Biochemist: The target is holo-[acyl-carrier-protein] synthase from Streptococcus pyogenes: MIVGHGIDLQEISAIEKVYQRNPRFAQKILTEQELAIFESFPYKRRLSYLAGRWSGKEAFAKAIGTGIGRLTFQDIEILNDVRGCPILTKSPFKGNSFISISHSGNYVQASVILEDKK

The starting antibody Fv is: VH: QVQLVQSGAEVKKPGASVKVSCKGSGYIFKKKVIHWVRQAPGQRLEWIGEIVPFVRQAKYNQKFKGRVTLTVDISASTAYMELSSLRSEDTAVYYCARSHYTSDSFLFFDIWGQGTLVTVSS VL: DVVMTQSPLSLPVTPGEPASISCRSSQSLQSSGGKNLLNWYLQKPGQSPQLLIYGASNRASGVPDRFSGSGSGTDFTLKISRVEAEDVGVYYCMQSYDDPFTFGQGTKVEIK

In silico complex, binder last:
């Protein structure tokens, strides 16, 4: 049974402004594993990745219904499977979690669906 | 001393595969990204892809997707590049390179392997 | 892909004279914070590439101060104030702004 759904839309240029003002911003949003991947990318991909991970974690918080304020961004981890698709690899939710992240121009959107295990 | 040491030259026939190794020493191997770059005779340097050893995640230049596989053996401090379905156009020197990310957001390849010549001939 | 174009492709020099190498990109390499994601490498004869300049103008550790980089956006220049015999080789620019990483054609500097 689906028990939560969250979406989030982020503007990549707004993320760039925050990142440029505070270089440690990425460390606050990204887990250690996500940060290692982020640091491998050329500049534009780095921003897109950071925005996507922020959007995915916000969408998760909306789906679980607590907002991000009770969770830290470090409690949620989004890596990729062998085909390059995003997957939630760390979260406080005990059931099944599904995530999709889409990019278009200056925007990124994430969708999270939470499903109870029976 | 930080260094990357690659495996020796290889001669292959079209359609075969080649696996080049890149052993890192003098640093914590899993904490730095390994990139692969090639140079065909008379051609520019061409980025093939990267692997992040900490998470064992690879990303490829779309030009090579489907033919290249990047892997690591953390315990051996070694990265591998395997290129399949070789063509004569794949004749090149293949380099591994370590990247460095600065606190002010610059990324560059700071240490390079010595290169591995792969010759594809019928 | 971001196309990187170097000129000249061949640059014979007399020792002690200056050398100047141009690199142009097909799109701006400048971040909103004003940083230019452009690196320079030297490949000496029989050797692998080595980093000279990062971020368009920052010398890498151990690089002599006769090497300097400048430029922004789409136009970049590497200068050698007085070429020495050890400076021969092929010079490459590389962009780290957009996927995939791309290099210029190379500029061969040689003693005439």
């Amino acid at each position: 049974m689906i028990v939560g759904h969250g979406i989030d839309l982020q503007e990549i240029s707004a993320i760039e402004k925050v990142y440029q003002r505070n270089p440690r911003f990425a460390q606050k949003i990204l887990t250690e594993q996500e940060l290692a991947i982020f640091e491998s990318f050329p500049y534009k991909r780095r921003l897109s990745y950071l925005a996507g991970r922020w959007s995915g974690k916000e969408a998760f918080a909306k789906a679980i219904g607590t907002g991000i304020g009770r969770l830290t961004f470090q409690d949620i981890e989004i890596l990729n499977d062998v085909r390059g698709c995003p997957i939630l690899t760390k979260s406080p939710f005990k059931g099944n979690s599904f995530i999709s992240i889409s990019h278009s121009g200056n925007y990124v959107q994430a969708s999270v669906i939470l499903e109870d295990k029976k | 001393q930080v260094q990357l040491v690659q495996s020796g030259a290889e001669v292959k026939k079209p359609g075969a595969s080649v696996k080049v190794s890149c052993k890192g020493s003098g640093y914590i191997f899993k904490k730095k990204v390994i990139h692969w770059v090639r140079q065909a005779p008379g051609q520019r340097l061409e980025w093939i892809g990267e692997i992040v050893p900490f998470v064992r995640q690879a990303k490829y230049n779309q030009k090579f997707k489907g033919r290249v596989t990047l892997t690591v053996d953390i315990s051996a401090s070694t990265a591998y590049m395997e290129l399949s379905s070789l063509r004569s156009e794949d004749t090149a020197v293949y380099y591994c390179a370590r990247s460095h990310y600065t606190s002010d957001s610059f990324l560059f390849f700071d240490i390079w392997g010595q290169g591995t010549l792969v010759t594809v001939s019928s | 892909d971001v196309v990187m174009t170097q000129s000249p492709l061949s640059l014979p020099v007399t020792p002690g004279e200056p050398a100047s190498i141009s690199c142009r990109s097909s799109q701006s390499l400048q971040s909103s914070g004003g940083k230019n994601l452009l690196n320079w490498y030297l490949q000496k004869p029989g050797q692998s590439p080595q980093l000279l300049i990062y971020g368009a103008s920052n010398r890498a550790s151990g690089v002599p101060d006769r090497f300097s980089g400048s430029g922004s956006g789409t136009d970049f220049t590497l200068k050698i104030s007085r070429v020495e015999a050890e400076d021969v080789g092929v010079y490459y620019c590389m962009q780290s702004y957009d996927d995939p990483f791309t290099f210029g054609q190379g500029t061969k500097v040689e003693i005439k």

Structural biologist: The structures and effects on binding are all computed, so they are plausible estimates rather than measurements.

Biochemist: Numbering each chain sequentially, with H: and L: for the antibody and no prefix for the target, what does H:F54->V + L:G33->S + L:S96->G + L:F101->Y do?

Structural biologist: It ranks far worse than the start, which remains the current lead. H:F54 lies against E32, Q33 and A36, whereas the smaller valine only grazes Q33 and A36. L:S33 gains a hydrogen bond to Q20, L:Y101 gains one to the S40 backbone, and L:G96 keeps the backbone bond to Y43. Lost packing or glycine's flexibility may outweigh those gains, but no mutation is isolated.

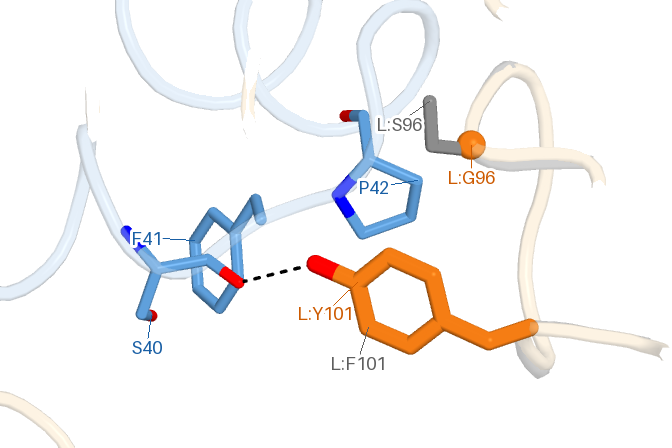
L:F101->Y and L:S96->G near S40, F41 and P42, with old side chains gray, new ones orange and target residues blue. In every panel, a dashed line is a polar contact in that particular model; the description keeps to bonds found in a majority of the models.

Biochemist: What about H:F54->L + H:S103->D?

Structural biologist: The ranking hardly moves, so neither is kept. Leucine covers E32, Q33 and A36 as phenylalanine does, suggesting that this CDR-H2 position needs no aromatic ring. H:103 only brushes P23 with either side chain.

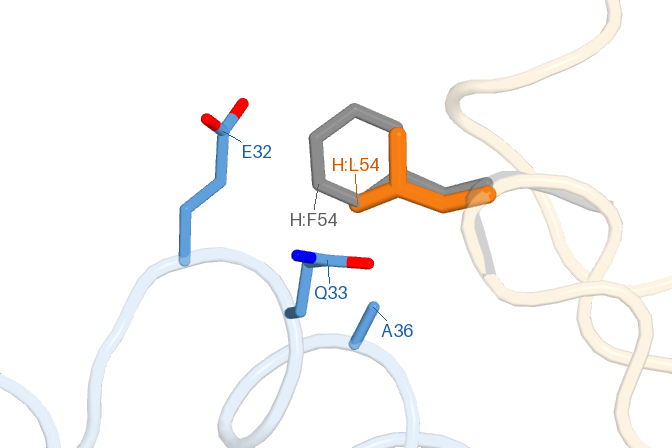
H:F54->L beside E32, Q33 and A36.

Biochemist: How does H:V52->I + H:S105->D + L:S31->Y fare?

Structural biologist: It is far inferior by the score. H:I52 keeps valine's contact with I37 but loses A36, and its neighbours H:F54 and H:V55 lose E32 and Q33, respectively. H:D105 trades packing against Y19 for a hydrogen bond, while L:Y31 stays on Y43 and adds a backbone bond with Q20. Extra bulk at H:52 may unsettle CDR-H2, though the other mutations could contribute.

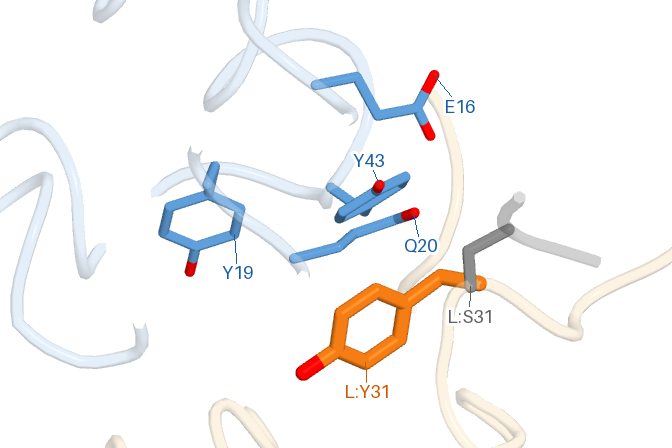
L:S31->Y with E16, Y19, Q20 and Y43.

Biochemist: And H:F54->T + L:G33->E + L:S96->M?

Structural biologist: That set is expected to help, and becomes the current lead. Where glycine scarcely reaches Q20, L:E33 rests against it and forms a salt bridge with R21. H:T54 gives up most of phenylalanine's packing, and L:M96 keeps the backbone bond to Y43. The new charge pair is a plausible reason, but it cannot be credited separately.

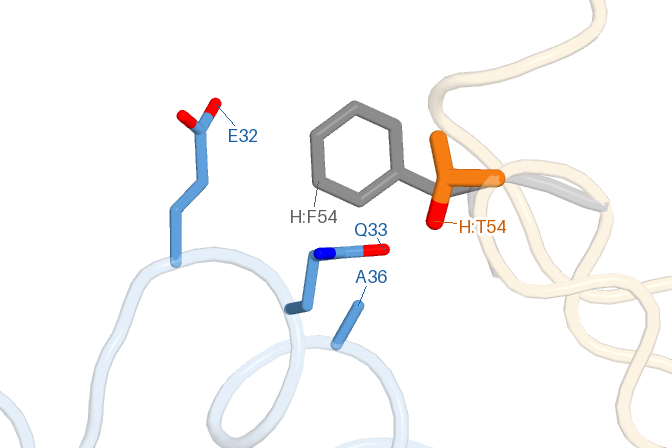
H:F54->T next to E32, Q33 and A36.

Biochemist: From there, what happens with H:S105->G + L:E33->S + L:F101->Y?

Structural biologist: It ranks worse and is dropped. Glycine at H:105 retains the backbone bond with R46 but loses serine's hydrogen bond and packing with Y19. L:S33 bonds to Q20 at the expense of the R21 salt bridge. L:Y101 reaches the S40 backbone again, while nearby L:D99 loses its salt bridge to R45. Poorer charge pairing may be the cost.

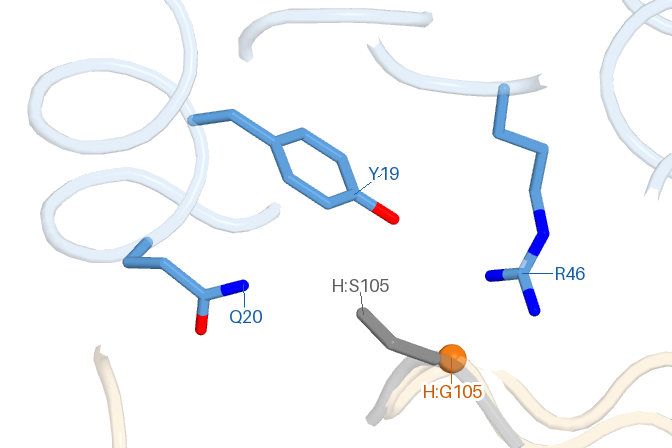
H:S105->G among Y19, Q20 and R46.

Biochemist: What comes of H:S105->N + L:M96->S + L:F101->Y?

Structural biologist: This combination is expected to hurt, so the current lead stands. Asparagine preserves serine's contacts with Y19 and R46, and L:S96 preserves the bond to Y43. As in the previous round, the L:Y101 hydroxyl finds S40 while the bridge from L:D99 to R45 disappears. That casts suspicion on the tyrosine, although packing against F41 and E16 is also lost elsewhere.

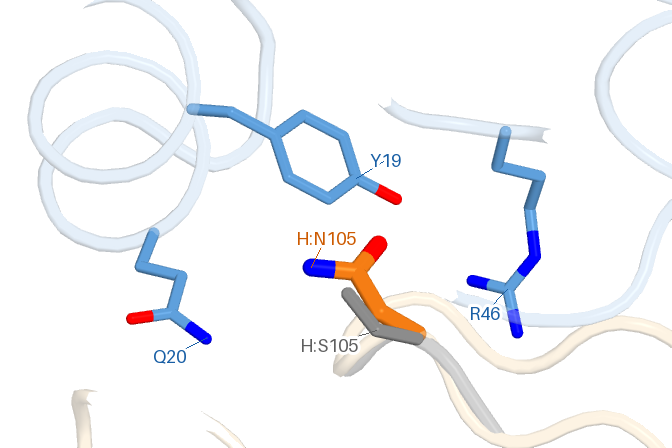
H:S105->N alongside Y19, Q20 and R46.

Biochemist: How about H:T54->K + L:D98->W + L:F101->W?

Structural biologist: By the score it is far inferior. In the current lead, L:D98 pairs with K44, L:F101 sits against P42, and H:T54 skims Q33 and A36. The variant cannot be placed reliably, so its contacts are unknown. Removing an acid that faces lysine and crowding CDR-L3 with tryptophans are possible causes.

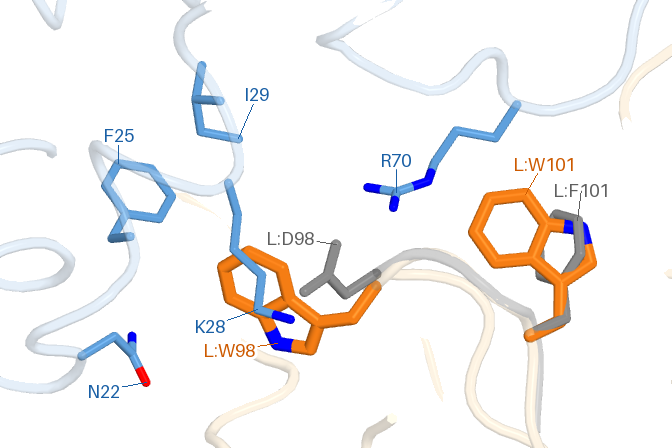
L:D98->W and L:F101->W near N22, F25, K28, I29 and R70, with the old binder laid onto the new pose.

Biochemist: And H:V55->F + L:M96->S?

Structural biologist: That pair ranks far worse. H:V55 normally nestles against Q33 and I37, but here the prediction settles on no trustworthy arrangement. Serine at L:96 makes the same backbone bond to Y43 as methionine in other variants, so an oversized ring at H:55 seems the likelier problem.

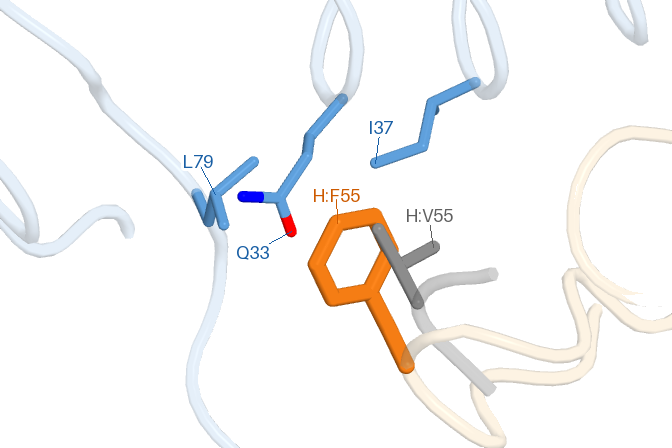
H:V55->F with Q33, I37 and L79.

Biochemist: What is the prediction for H:V52->W + L:S31->W + L:S32->H?

Structural biologist: It is expected to hurt badly. Beforehand, H:V52 touches A36, L:S31 lies against Y43, and L:S32 hydrogen-bonds to E16 through both backbone and side chain. Afterwards, the binder's position is too uncertain to interpret. These small residues may occupy spaces that cannot take so many rings at once.

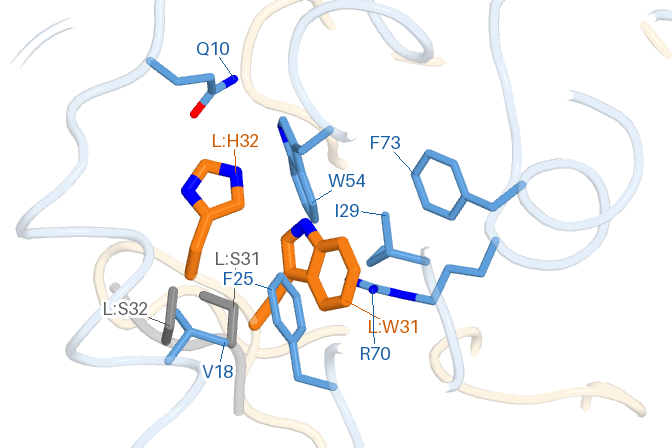
L:S31->W and L:S32->H near Q10, V18, F25, I29, W54, R70 and F73, with the old binder superimposed on the new pose.

Biochemist: Where does H:K59->W + H:S105->A land?

Structural biologist: It ranks slightly better, and both mutations enter the current lead. H:K59 touches F41 and R45 but puts a positive charge beside that arginine. Tryptophan keeps both contacts, removes the like charge and extends to I37. H:A105 loses serine's contacts with Y19 while retaining the backbone bond with R46. Relieved repulsion and broader hydrophobic contact may narrowly outweigh that loss.

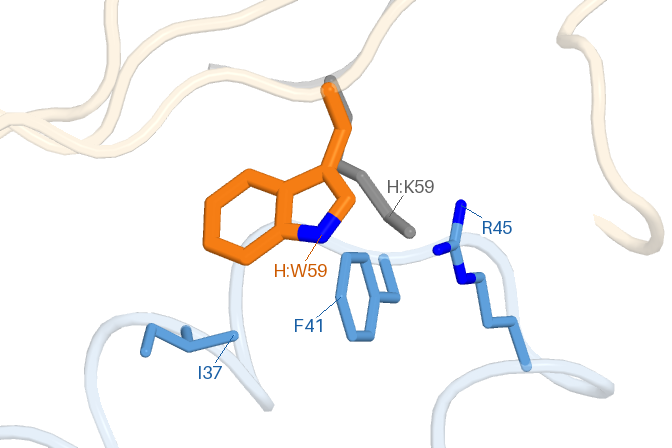
H:K59->W beside I37, F41 and R45.

Biochemist: What does H:Y101->L + H:A105->G + L:L37->F do?

Structural biologist: It ranks about level, and the current lead is unchanged. H:L101 still lies along E39 and R46 without tyrosine's hydrogen bond to Y19, suggesting that bond is dispensable. H:G105 keeps the backbone bond with R46, and L:F37 meets Y43 as leucine does.

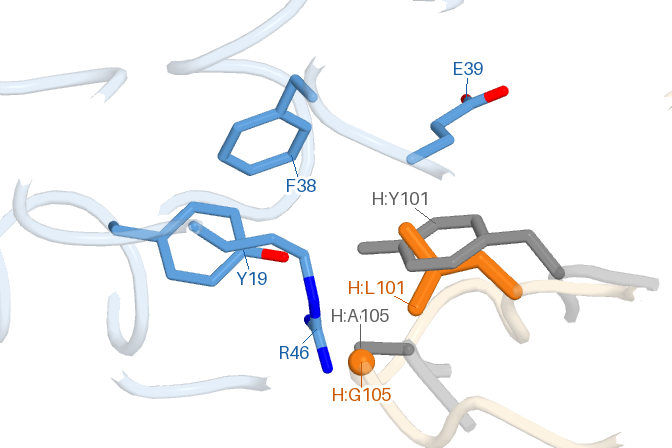
H:Y101->L and H:A105->G with Y19, F38, E39 and R46.

Biochemist: And H:T54->L + H:Y101->L + L:L37->F + L:M96->S?

Structural biologist: This variant is slightly superior by the score and takes over as the current lead. H:L54 restores the packing against E32, Q33 and A36 that threonine largely lacks. H:L101 keeps E39 and R46 but loses the Y19 bond, while L:F37 and L:S96 maintain their positions' contacts with Y43. Fuller packing at H:54 could explain the small gain, though this round does not isolate it.

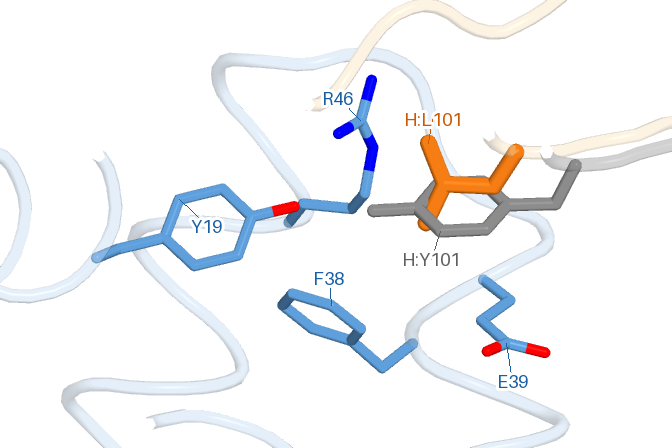
H:Y101->L near Y19, F38, E39 and R46.

Biochemist: How does H:W59->K + H:A105->G + L:F101->Y compare?

Structural biologist: It roughly ties with the current lead and is not adopted. Lysine loses I37 and brings positive charge back near R45, glycine loses alanine's contact with Y19 in this lead, and L:Y101 adds its bond to the S40 backbone. The contacts do not readily explain a tie, which cautions against calling H:W59 essential or L:Y101 always harmful.

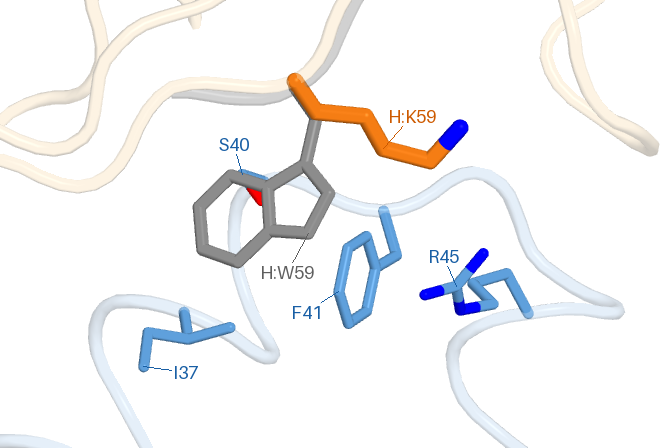
H:W59->K among I37, S40, F41 and R45.

Biochemist: What about H:V52->L + L:E33->H?

Structural biologist: The pair ranks worse and is set aside. Leucine still touches A36 and I37, but H:L54 loses E32 and A36, and the packing of H:E50 moves from S40 to F41. Histidine at L:33 keeps the Q20 contact without the negative charge. As with isoleucine, a larger residue at H:52 may displace its neighbours.

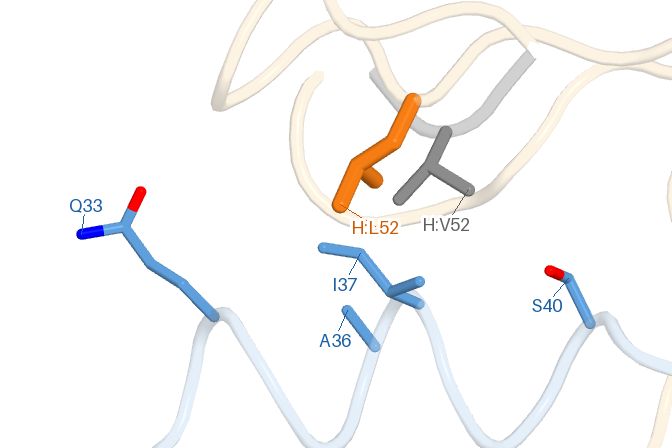
H:V52->L next to Q33, A36, I37 and S40.

Biochemist: And H:V55->N + H:A105->D + L:E33->S?

Structural biologist: No real change is expected, so none is carried forward. H:N55 stays against I37 and swaps packing on Q33 for a bond to its backbone. H:D105 adds a salt bridge to R46, a hydrogen bond to Y19 and contact with Y43. L:S33 still touches Q20, but L:S32 loses its backbone bond with E16. The cost of stripping water from polar groups may offset the new bonds.

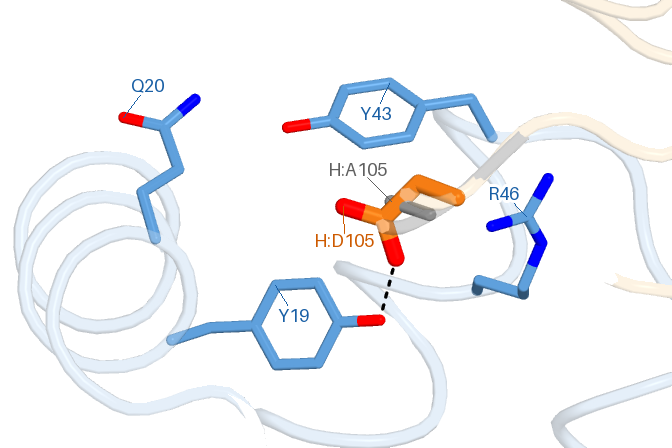
H:A105->D with Y19, Q20, Y43 and R46.

Biochemist: Which design ranks best overall?

Structural biologist: The current lead, carrying H:F54->L + H:K59->W + H:Y101->L + H:S105->A + L:G33->E + L:L37->F. It ranks far better than the start, and its interface is predicted with confidence.

Its sequence is: VH: QVQLVQSGAEVKKPGASVKVSCKGSGYIFKKKVIHWVRQAPGQRLEWIGEIVPLVRQAWYNQKFKGRVTLTVDISASTAYMELSSLRSEDTAVYYCARSHLTSDAFLFFDIWGQGTLVTVSS VL: DVVMTQSPLSLPVTPGEPASISCRSSQSLQSSEGKNFLNWYLQKPGQSPQLLIYGASNRASGVPDRFSGSGSGTDFTLKISRVEAEDVGVYYCMQSYDDPFTFGQGTKVEIK

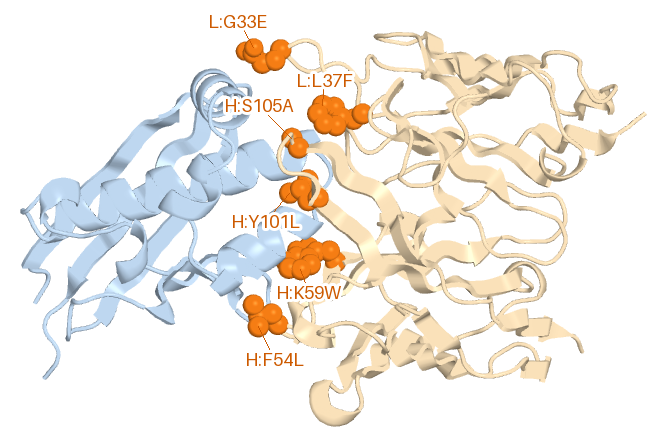
The whole final complex, with the target pale blue, the binder pale orange and side chains that differ from the start as orange spheres.

Biochemist: So what does this target want from a binder?

Structural biologist: The predictions favor hydrophobic CDR-H2 side chains sized to the surface from E32 to F41: valines at H:52 and H:55, with leucine at H:54 and tryptophan at H:59 as milder preferences. In CDR-H3, leucine suffices at H:101 against E39 and R46, and alanine at H:105, whose backbone bond with R46 survives varied side chains.

On the light chain, they favor backbone bonds from L:96 and L:Y97 to the Y43 and K44 segment, the acids L:D98 and L:D99 facing K44 and R45, and L:F101 against P42. CDR-L1 supplies small serines at L:31 and L:32 beside Y43 and E16, glutamate at L:33 near Q20, and leucine or phenylalanine at L:37 against Y43.

They argue against enlarging H:52, crowding H:55, L:31, L:32 or L:101 with bigger rings, and giving up the CDR-L3 salt bridges. Extra hydrogen bonds do not reliably raise the ranking. Because every round combines mutations, each single-position preference remains an inference.